# Minibinder interface with a DUF2267 domain-containing protein

The starting design is a 72-residue minibinder that lays its first two helices against a mostly helical surface of the target, a DUF2267 domain-containing protein. All structures and outcomes here are computed predictions, not measurements.

Target sequence: MDELIERLADKAGLDKSVAGKTIGIILAFLRNEGPQQPVQALIDSIPGAEAAIEAAGSSRSGLSRLIGGSGVMAMGTKLLGLGLSISDIKTIARELFKVGRDKIGAEQMAAIVDGTPGLRQFT

Starting design: SLRTLLKRLDEALNIADSSVNKPKGDINFDTAKFILDIAKGAVMVASAMSSSPEVKRLVKKYERVHAYYPSR

The predicted pose of the binder on its target:
Amino acid sequence: MDELIERLADKAGLDKSVAGKTIGIILAFLRNEGPQQPVQALIDSIPGAEAAIEAAGSSRSGLSRLIGGSGVMAMGTKLLGLGLSISDIKTIARELFKVGRDKIGAEQMAAIVDGTPGLRQFT
Amino acid sequence: SLRTLLKRLDEALNIADSSVNKPKGDINFDTAKFILDIAKGAVMVASAMSSSPEVKRLVKKYERVHAYYPSR
Repeated sequence: MDELIERLADKAGLDKSVAGKTIGIILAFLRNEGPQQPVQALIDSIPGAEAAIEAAGSSRSGLSRLIGGSGVMAMGTKLLGLGLSISDIKTIARELFKVGRDKIGAEQMAAIVDGTPGLRQFT
Repeated sequence: SLRTLLKRLDEALNIADSSVNKPKGDINFDTAKFILDIAKGAVMVASAMSSSPEVKRLVKKYERVHAYYPSR
């Protein structure tokens, strides 16, 4: 998790705290909207991912509950609120996908991208 | 923070809006739809938190840009 945070923070020019929250928000979105098996494999492959998902939900509970949101709409809104641009969001998602392909293989990662509404725009 | 959200929302809508006004298709139409999905959520949150003129302006801006990209 720490190495992933540093990599994404560097690539997108973010604080490590913001990068960590971003990872948690994206993984929560995938858990809620993506195909269960390959998404859980991705989460299991990243030590500390479950804690990041819980932390992202807890730290942004007001926004999440306010819009009742899951999906690209809620994820994107939370990330914009953290200060990410559209370009930053796409950059971080692509880096996470690269790590996912390394961890769980291209086939499972492709299943996540194809099976999650709105996600193809990142690839 | 609300201020940060509104700033990024405005920037995102400008990107989608430039796609509408550029007939050569310099911006992917699916990318504009992606932006508008995110913008919808941001508008809902901002409207729930504030009724300021800035928020109202951004709601109307979202509606104008969205009108060029109805459902697929």

On binder helix 1, L5, R8 and A12 follow the target surface from T77 to I86, which includes a short loop. On helix 2, F34 sits against target V72, Q121 and F122, and I35 against target I86. Binder I38 and A42 meet the target around T77, while M44, V45 and A48 cover a hydrophobic patch of target L63, L66 and I67.

Each design is made from the template, meaning the best design so far, and is compared with it. Replacements are always in the binder, and target residues are labelled as such.

## The start of helix 2, by target K90 and Q121

T31S+I35A shortens two side chains of the starting design. T31 only grazes target K90 and Q121, and I35 rests on target I86. In terms of predicted binding, the pair is neither a gain nor a loss, so the template stays. S31 forms a hydrogen bond to target K90, and A35 still reaches target I86. The new bond may offset the smaller hydrophobic side chain, or both changes may matter little.

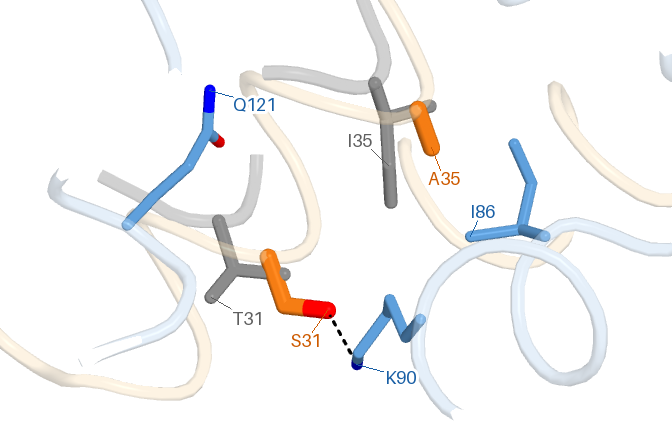
T31S+I35A beside target I86, K90 and Q121, with old side chains in gray, new ones in orange and target residues in blue. Throughout, dashed lines are the polar contacts of just the one model drawn; the text goes by what most predictions agree on, which may be fewer bonds.

T31D+M49Q changes the same threonine, along with a methionine that brushes target L63 and L66. In the prediction, this variant seems to bind far more strongly, and it becomes the template. D31 forms a salt bridge with target K90 and lies against target Q121, hydrogen bonding to it. Nearby, D30 now meets target R120 and Q121, and F34 reaches target I89. Q49 has no lasting contact. An acid beside the target's lysine is the more obvious explanation, but the two replacements are not tested separately.

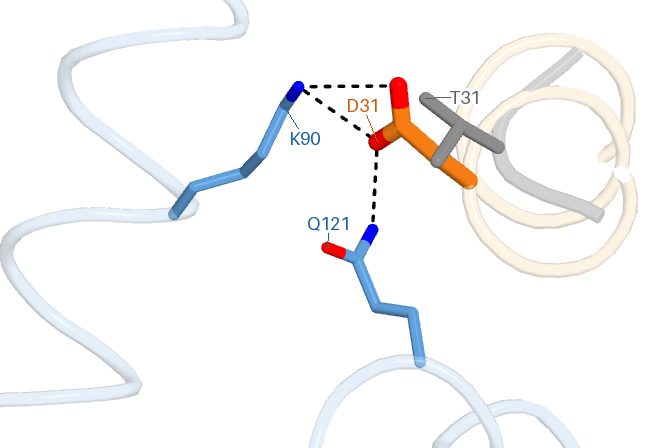
T31D with target K90 and Q121.

## Along helix 1

V20L enlarges a helix 1 residue that has no regular contact with the target. Given V20L, the variant is expected to surpass the template in binding, and the replacement is carried forward with T31D+M49Q. L20 also stays clear of the target, so the contacts do not explain the gain. Leucine favors a helix more than valine does and may steady the binder's own fold.

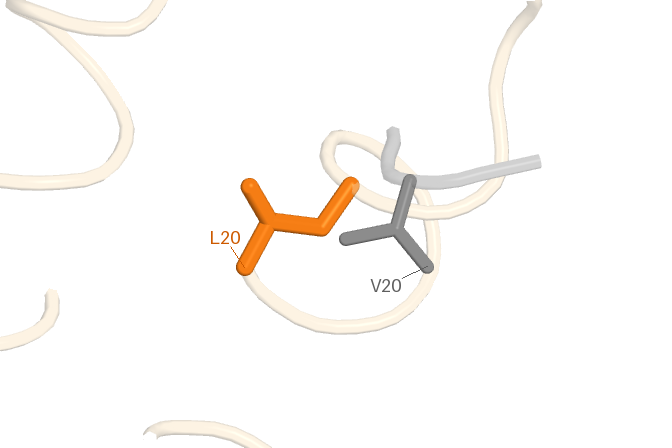
V20L, with no target residue near enough to draw.

L5H replaces a leucine that lies against target L80 and G81. After L5H, the predicted affinity is lower, and the template keeps L5. The histidine only skims target T77 and G81. A flat, more polar ring probably covers this nonpolar spot less well than leucine does.

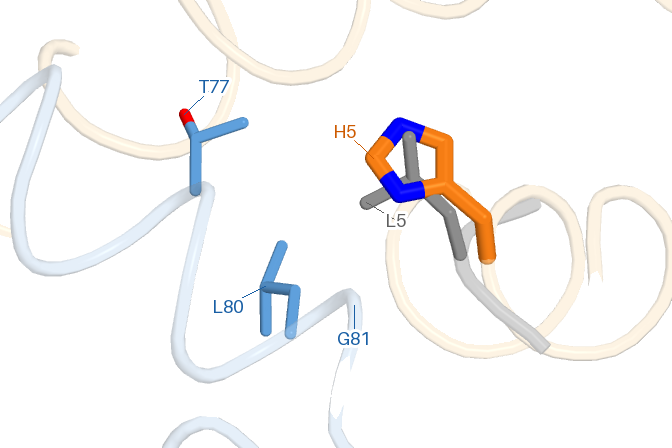
L5H with target T77, L80 and G81.

S19E puts an acid in place of a serine that does not engage the target. For modelled binding, it is neither a step forward nor a step back, and it is not kept. E19 finds no partner on the target either, which probably explains why the charge is tolerated.

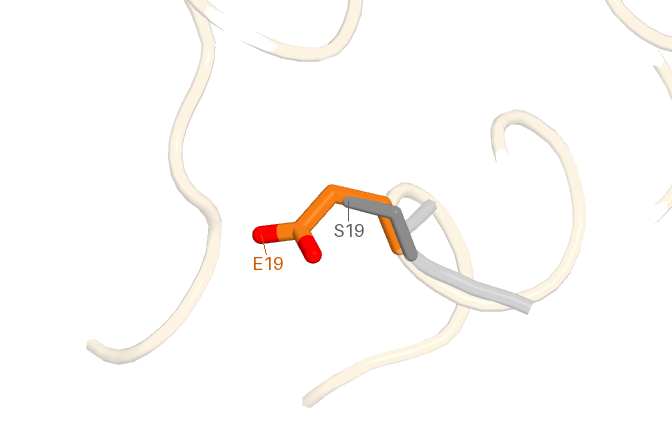
S19E, with no target residue within drawing distance.

## The target loop and the surface from I86 to Q121

T4S+I35W changes both contacting helices. T4 lightly touches target residues L80 through G83, and I35 sits on target I86. The modelled variant appears to bind far less strongly than the template and is dropped. S4 loses touch with the target, while W35 spreads over target I86, K90, Q121 and F122 and hydrogen bonds to that glutamine. Other contacts shift: R8 and E11 meet target I86 as A12 leaves it, and D30 gains target P117 but loses the salt bridge it makes with target R120 in the template. The bulky ring may push the binder out of its seat, although T4S could share the blame.

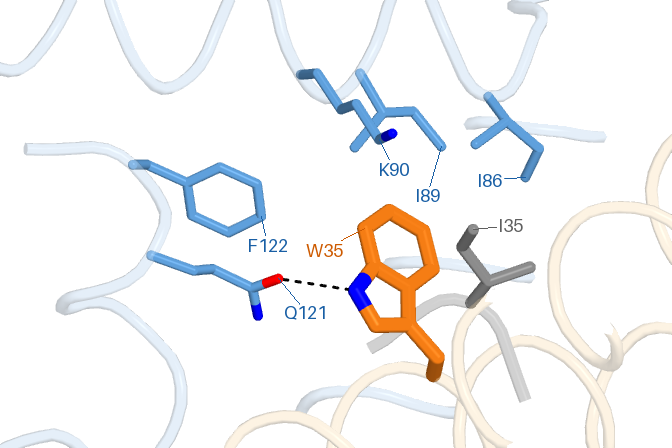
I35W among target I86, I89, K90, Q121 and F122.

D31N+A48S removes the charge from the aspartate that bonds to target K90 and Q121, and adds a hydroxyl to the alanine on target L66. Given this pair, the variant is expected to equal the template, which stays unchanged. N31 holds target K90 through a hydrogen bond but loses target Q121, and S48 still rests on target L66. The salt bridge at position 31 therefore seems dispensable when a similarly shaped polar group engages the lysine, unless S48 makes up for a loss.

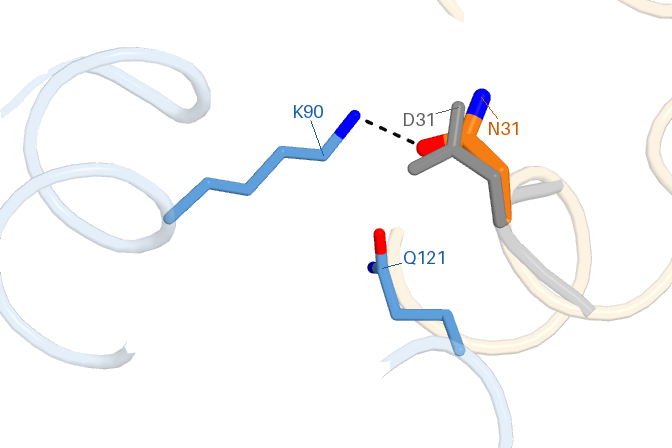
D31N with target K90 and Q121.

R8V+A48V places a valine on each contacting helix. R8 runs along target L80, G83, L84 and S85 and hydrogen bonds to the backbone of target G83, while A48 touches target L66. After these replacements, the computed affinity is far lower, and neither is kept. The variant cannot be placed reliably on the target, so its contacts are unknown. Valine lacks arginine's reach and side-chain hydrogen bonding, and it might also crowd position 48. Either change could be responsible.

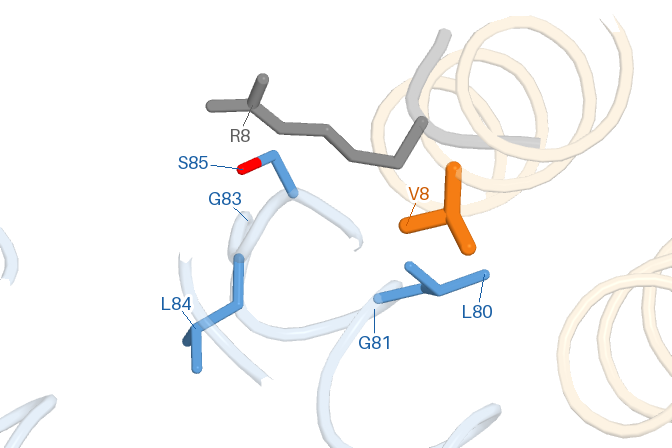
R8V, with the variant laid onto the earlier design's pose, beside target L80, G81, G83, L84 and S85.

D30K+F34L alters neighboring turns of helix 2. D30 pairs with target R120 and touches target Q121, and F34 nestles among target V72, I89, Q121 and F122. In terms of predicted binding, this is a large step backward, and the template stands. K30 retains only target Q121. L34 meets target K90, Q121 and F122, with a backbone hydrogen bond to the glutamine, but misses target V72 and I89. D31 also lets go of target Q121. Repulsion from target R120 and a poorly filled pocket are both plausible causes.

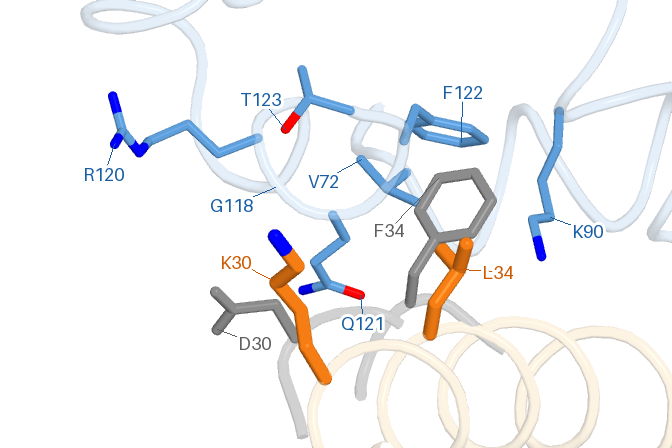
D30K+F34L with target residues including V72, K90, R120, Q121 and F122.

D31T+Q49M restores two starting residues while retaining L20. D31 bonds to target K90 and Q121, whereas Q49 has no settled partner. It seems from the prediction that this variant binds far less strongly, so D31 and Q49 stay. T31 hardly reaches target K90, M49 makes no lasting contact, and D30 loses target R120 and Q121. L5 gains target T77 and F34 gains target I86, apparently without making up the difference. The result supports the value of D31 and Q49 together, perhaps because position 31 helps hold D30 against the target.

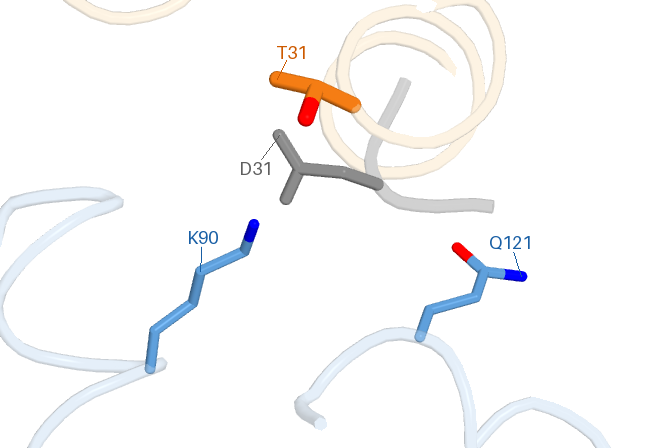
D31T with target K90 and Q121.

## Hydrophobic contacts on both helices

I15E+V43S makes two nonpolar positions polar. In the template, I15 touches target I86, and V43 is off the interface. Given both replacements, the variant is expected to match the template in binding, and it is not adopted. E15 still lies against target I86 and adds a salt bridge to target K90, while S43 contacts nothing on the target. The bridge may add little because D31 already pairs with that lysine.

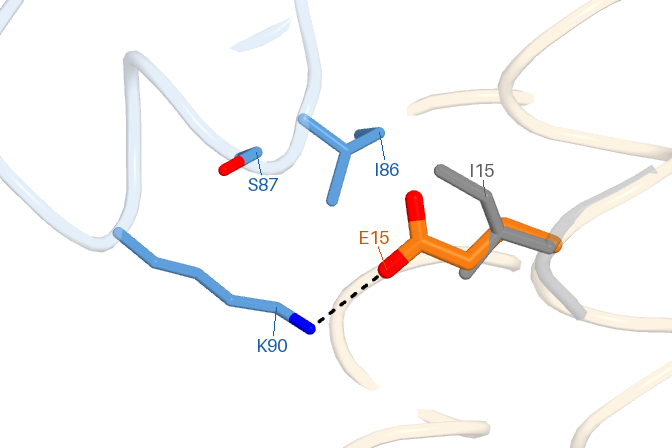
I15E with target I86, S87 and K90.

V45E puts a charge where valine contacts target L63, L66, I67 and T77. After V45E, the predicted affinity is about the same, and V45 stays. E45 lies against target R65 and T77, while M44 and A48 lose target I67 and L66, respectively. A backbone hydrogen bond to target T77 passes from I38 to G41. This end of helix 2 seems able to give up hydrophobic contacts and resettle at little cost.

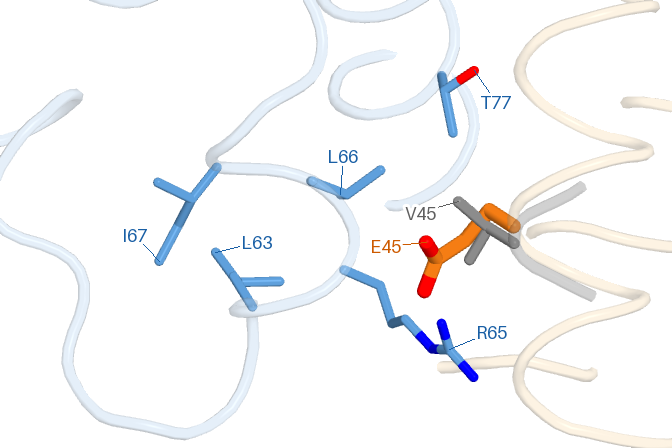
V45E with target L63, R65, L66, I67 and T77.

F34W+M44K enlarges the ring held by target V72, I89, Q121 and F122, and replaces the methionine on target I67. For computed binding, the pair is a long step back from the template and is discarded. W34 gains target I86 and K90 but loses target V72, and D30 parts from target R120 and Q121. K44 stays on target I67 and hydrogen bonds to its backbone. The larger ring probably fits the pocket poorly and displaces D30, though an effect of K44 cannot be excluded.

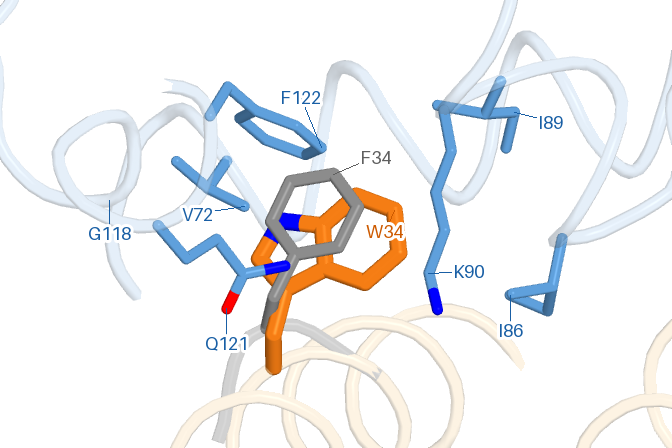
F34W with target residues including V72, I86, I89, K90, Q121 and F122.

## Around the rim of the interface

V43S, now on its own, replaces a helix 2 valine with no persistent target contact. The modelled variant seems to bind about as strongly as the template and is not carried forward. S43 is likewise off the interface. This suggests that it masks no sizeable effect of I15E in the earlier pair.

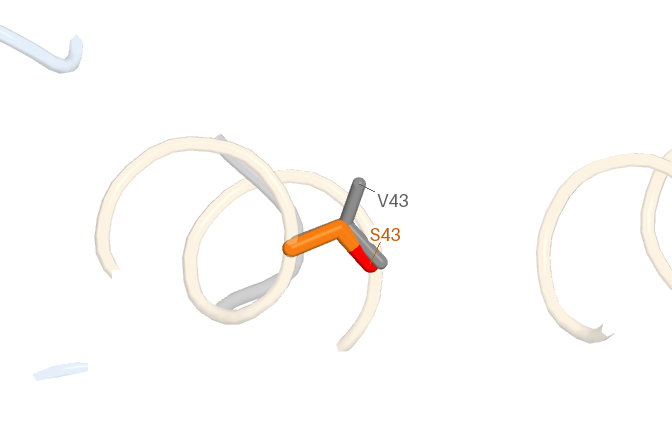
V43S, with no target residue close enough to show.

A67K changes a helix 3 alanine that does not meet the target. Given A67K, binding is expected to equal that of the template, which keeps A67. The lysine makes no contact either, so its length and charge probably have little bearing on the interface.

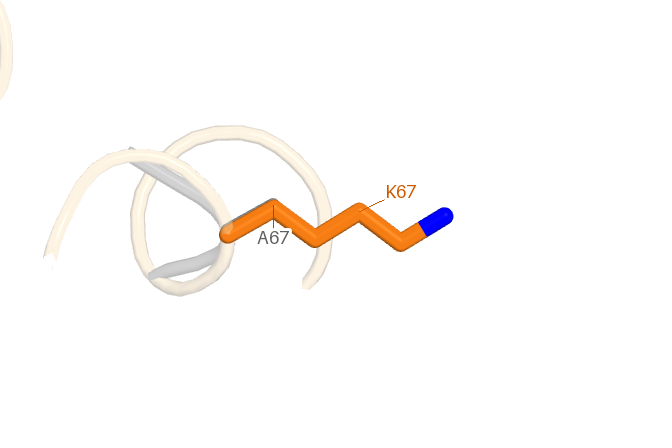
A67K, with no target residue near enough to appear.

I15E+E63I replaces the isoleucine on target I86, together with a helix 3 glutamate outside the interface. In terms of predicted binding, the pair is neither a gain nor a loss, and the template is unchanged. E15 again touches target I86 and bridges to target K90, while I63 stays out of contact. As before, the extra charge pair appears to bring no net benefit.

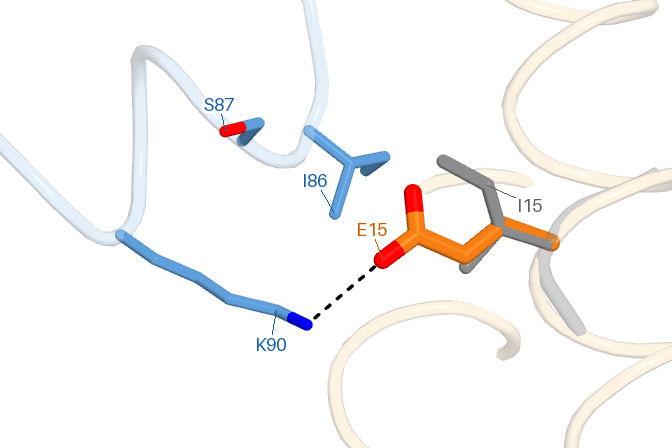
I15E beside target I86, S87 and K90.

I15E+V45E introduces two acids, replacing the isoleucine on target I86 and the valine on target L63, L66, I67 and T77. In the prediction, this variant seems to bind about as strongly as the template, and it is not adopted. E15 keeps target I86 and bridges to target K90, and E45 lies on target I67 and T77. G41 again takes over from I38 in bonding to target T77, and A48 leaves target L66. Glutamate may be tolerated at both sites because its carbon stem preserves some packing.

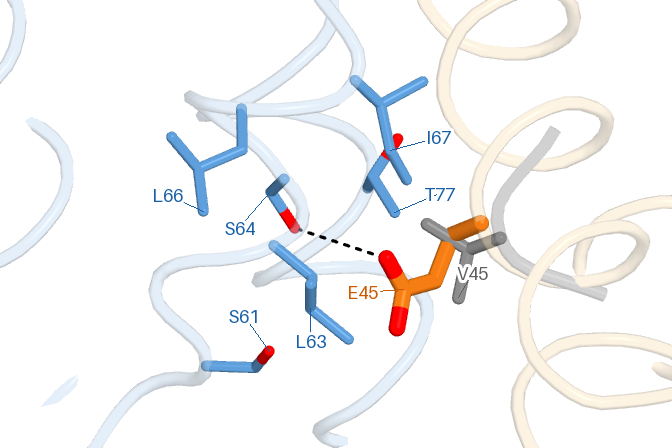
V45E with target S61, L63, S64, L66, I67 and T77.

## The whole interface

The best design overall carries V20L+T31D+M49Q. It is predicted to bind far better than the starting design, and its interface is modelled with confidence.

Final design: SLRTLLKRLDEALNIADSSLNKPKGDINFDDAKFILDIAKGAVMVASAQSSSPEVKRLVKKYERVHAYYPSR

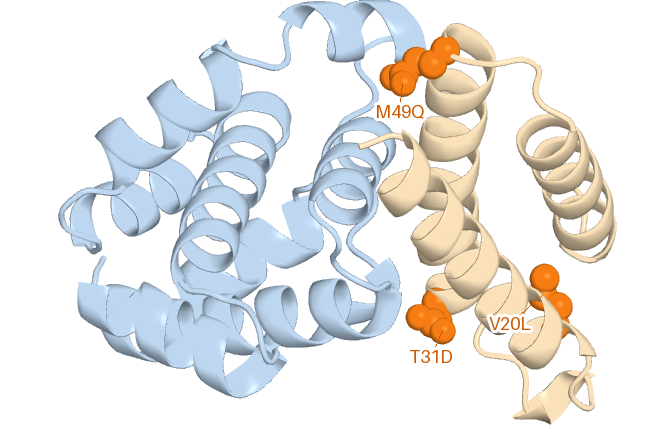
The final complex, with the target in pale blue, the binder in pale orange and the side chains changed by V20L+T31D+M49Q as orange spheres.

The predictions favor a binder that combines hydrophobic packing with polar contacts at the start of helix 2. Position 30 is best left an acid facing target R120, since every large loss with a reliable structure lacks that salt bridge. Position 31 suits aspartate facing target K90, and asparagine appears acceptable. Both are seen only alongside Q49, whose own contribution is unresolved. Leucine is favored over valine at position 20 despite making no target contact.

For packing, the predictions favor phenylalanine at 34 among target V72, I89 and F122, a modest aliphatic side chain at 35 on target I86, leucine at 5 on target L80 and G81, and arginine at 8 along the target loop. A12, I38, K40 and A42 also sit in the interface but are untested. Positions 15 and 45 accept glutamate without predicted gain.

The predictions argue against histidine at 5. They also disfavor lysine at 30, leucine or tryptophan at 34, tryptophan at 35 and valine at 8, although each of these is seen only together with a second replacement.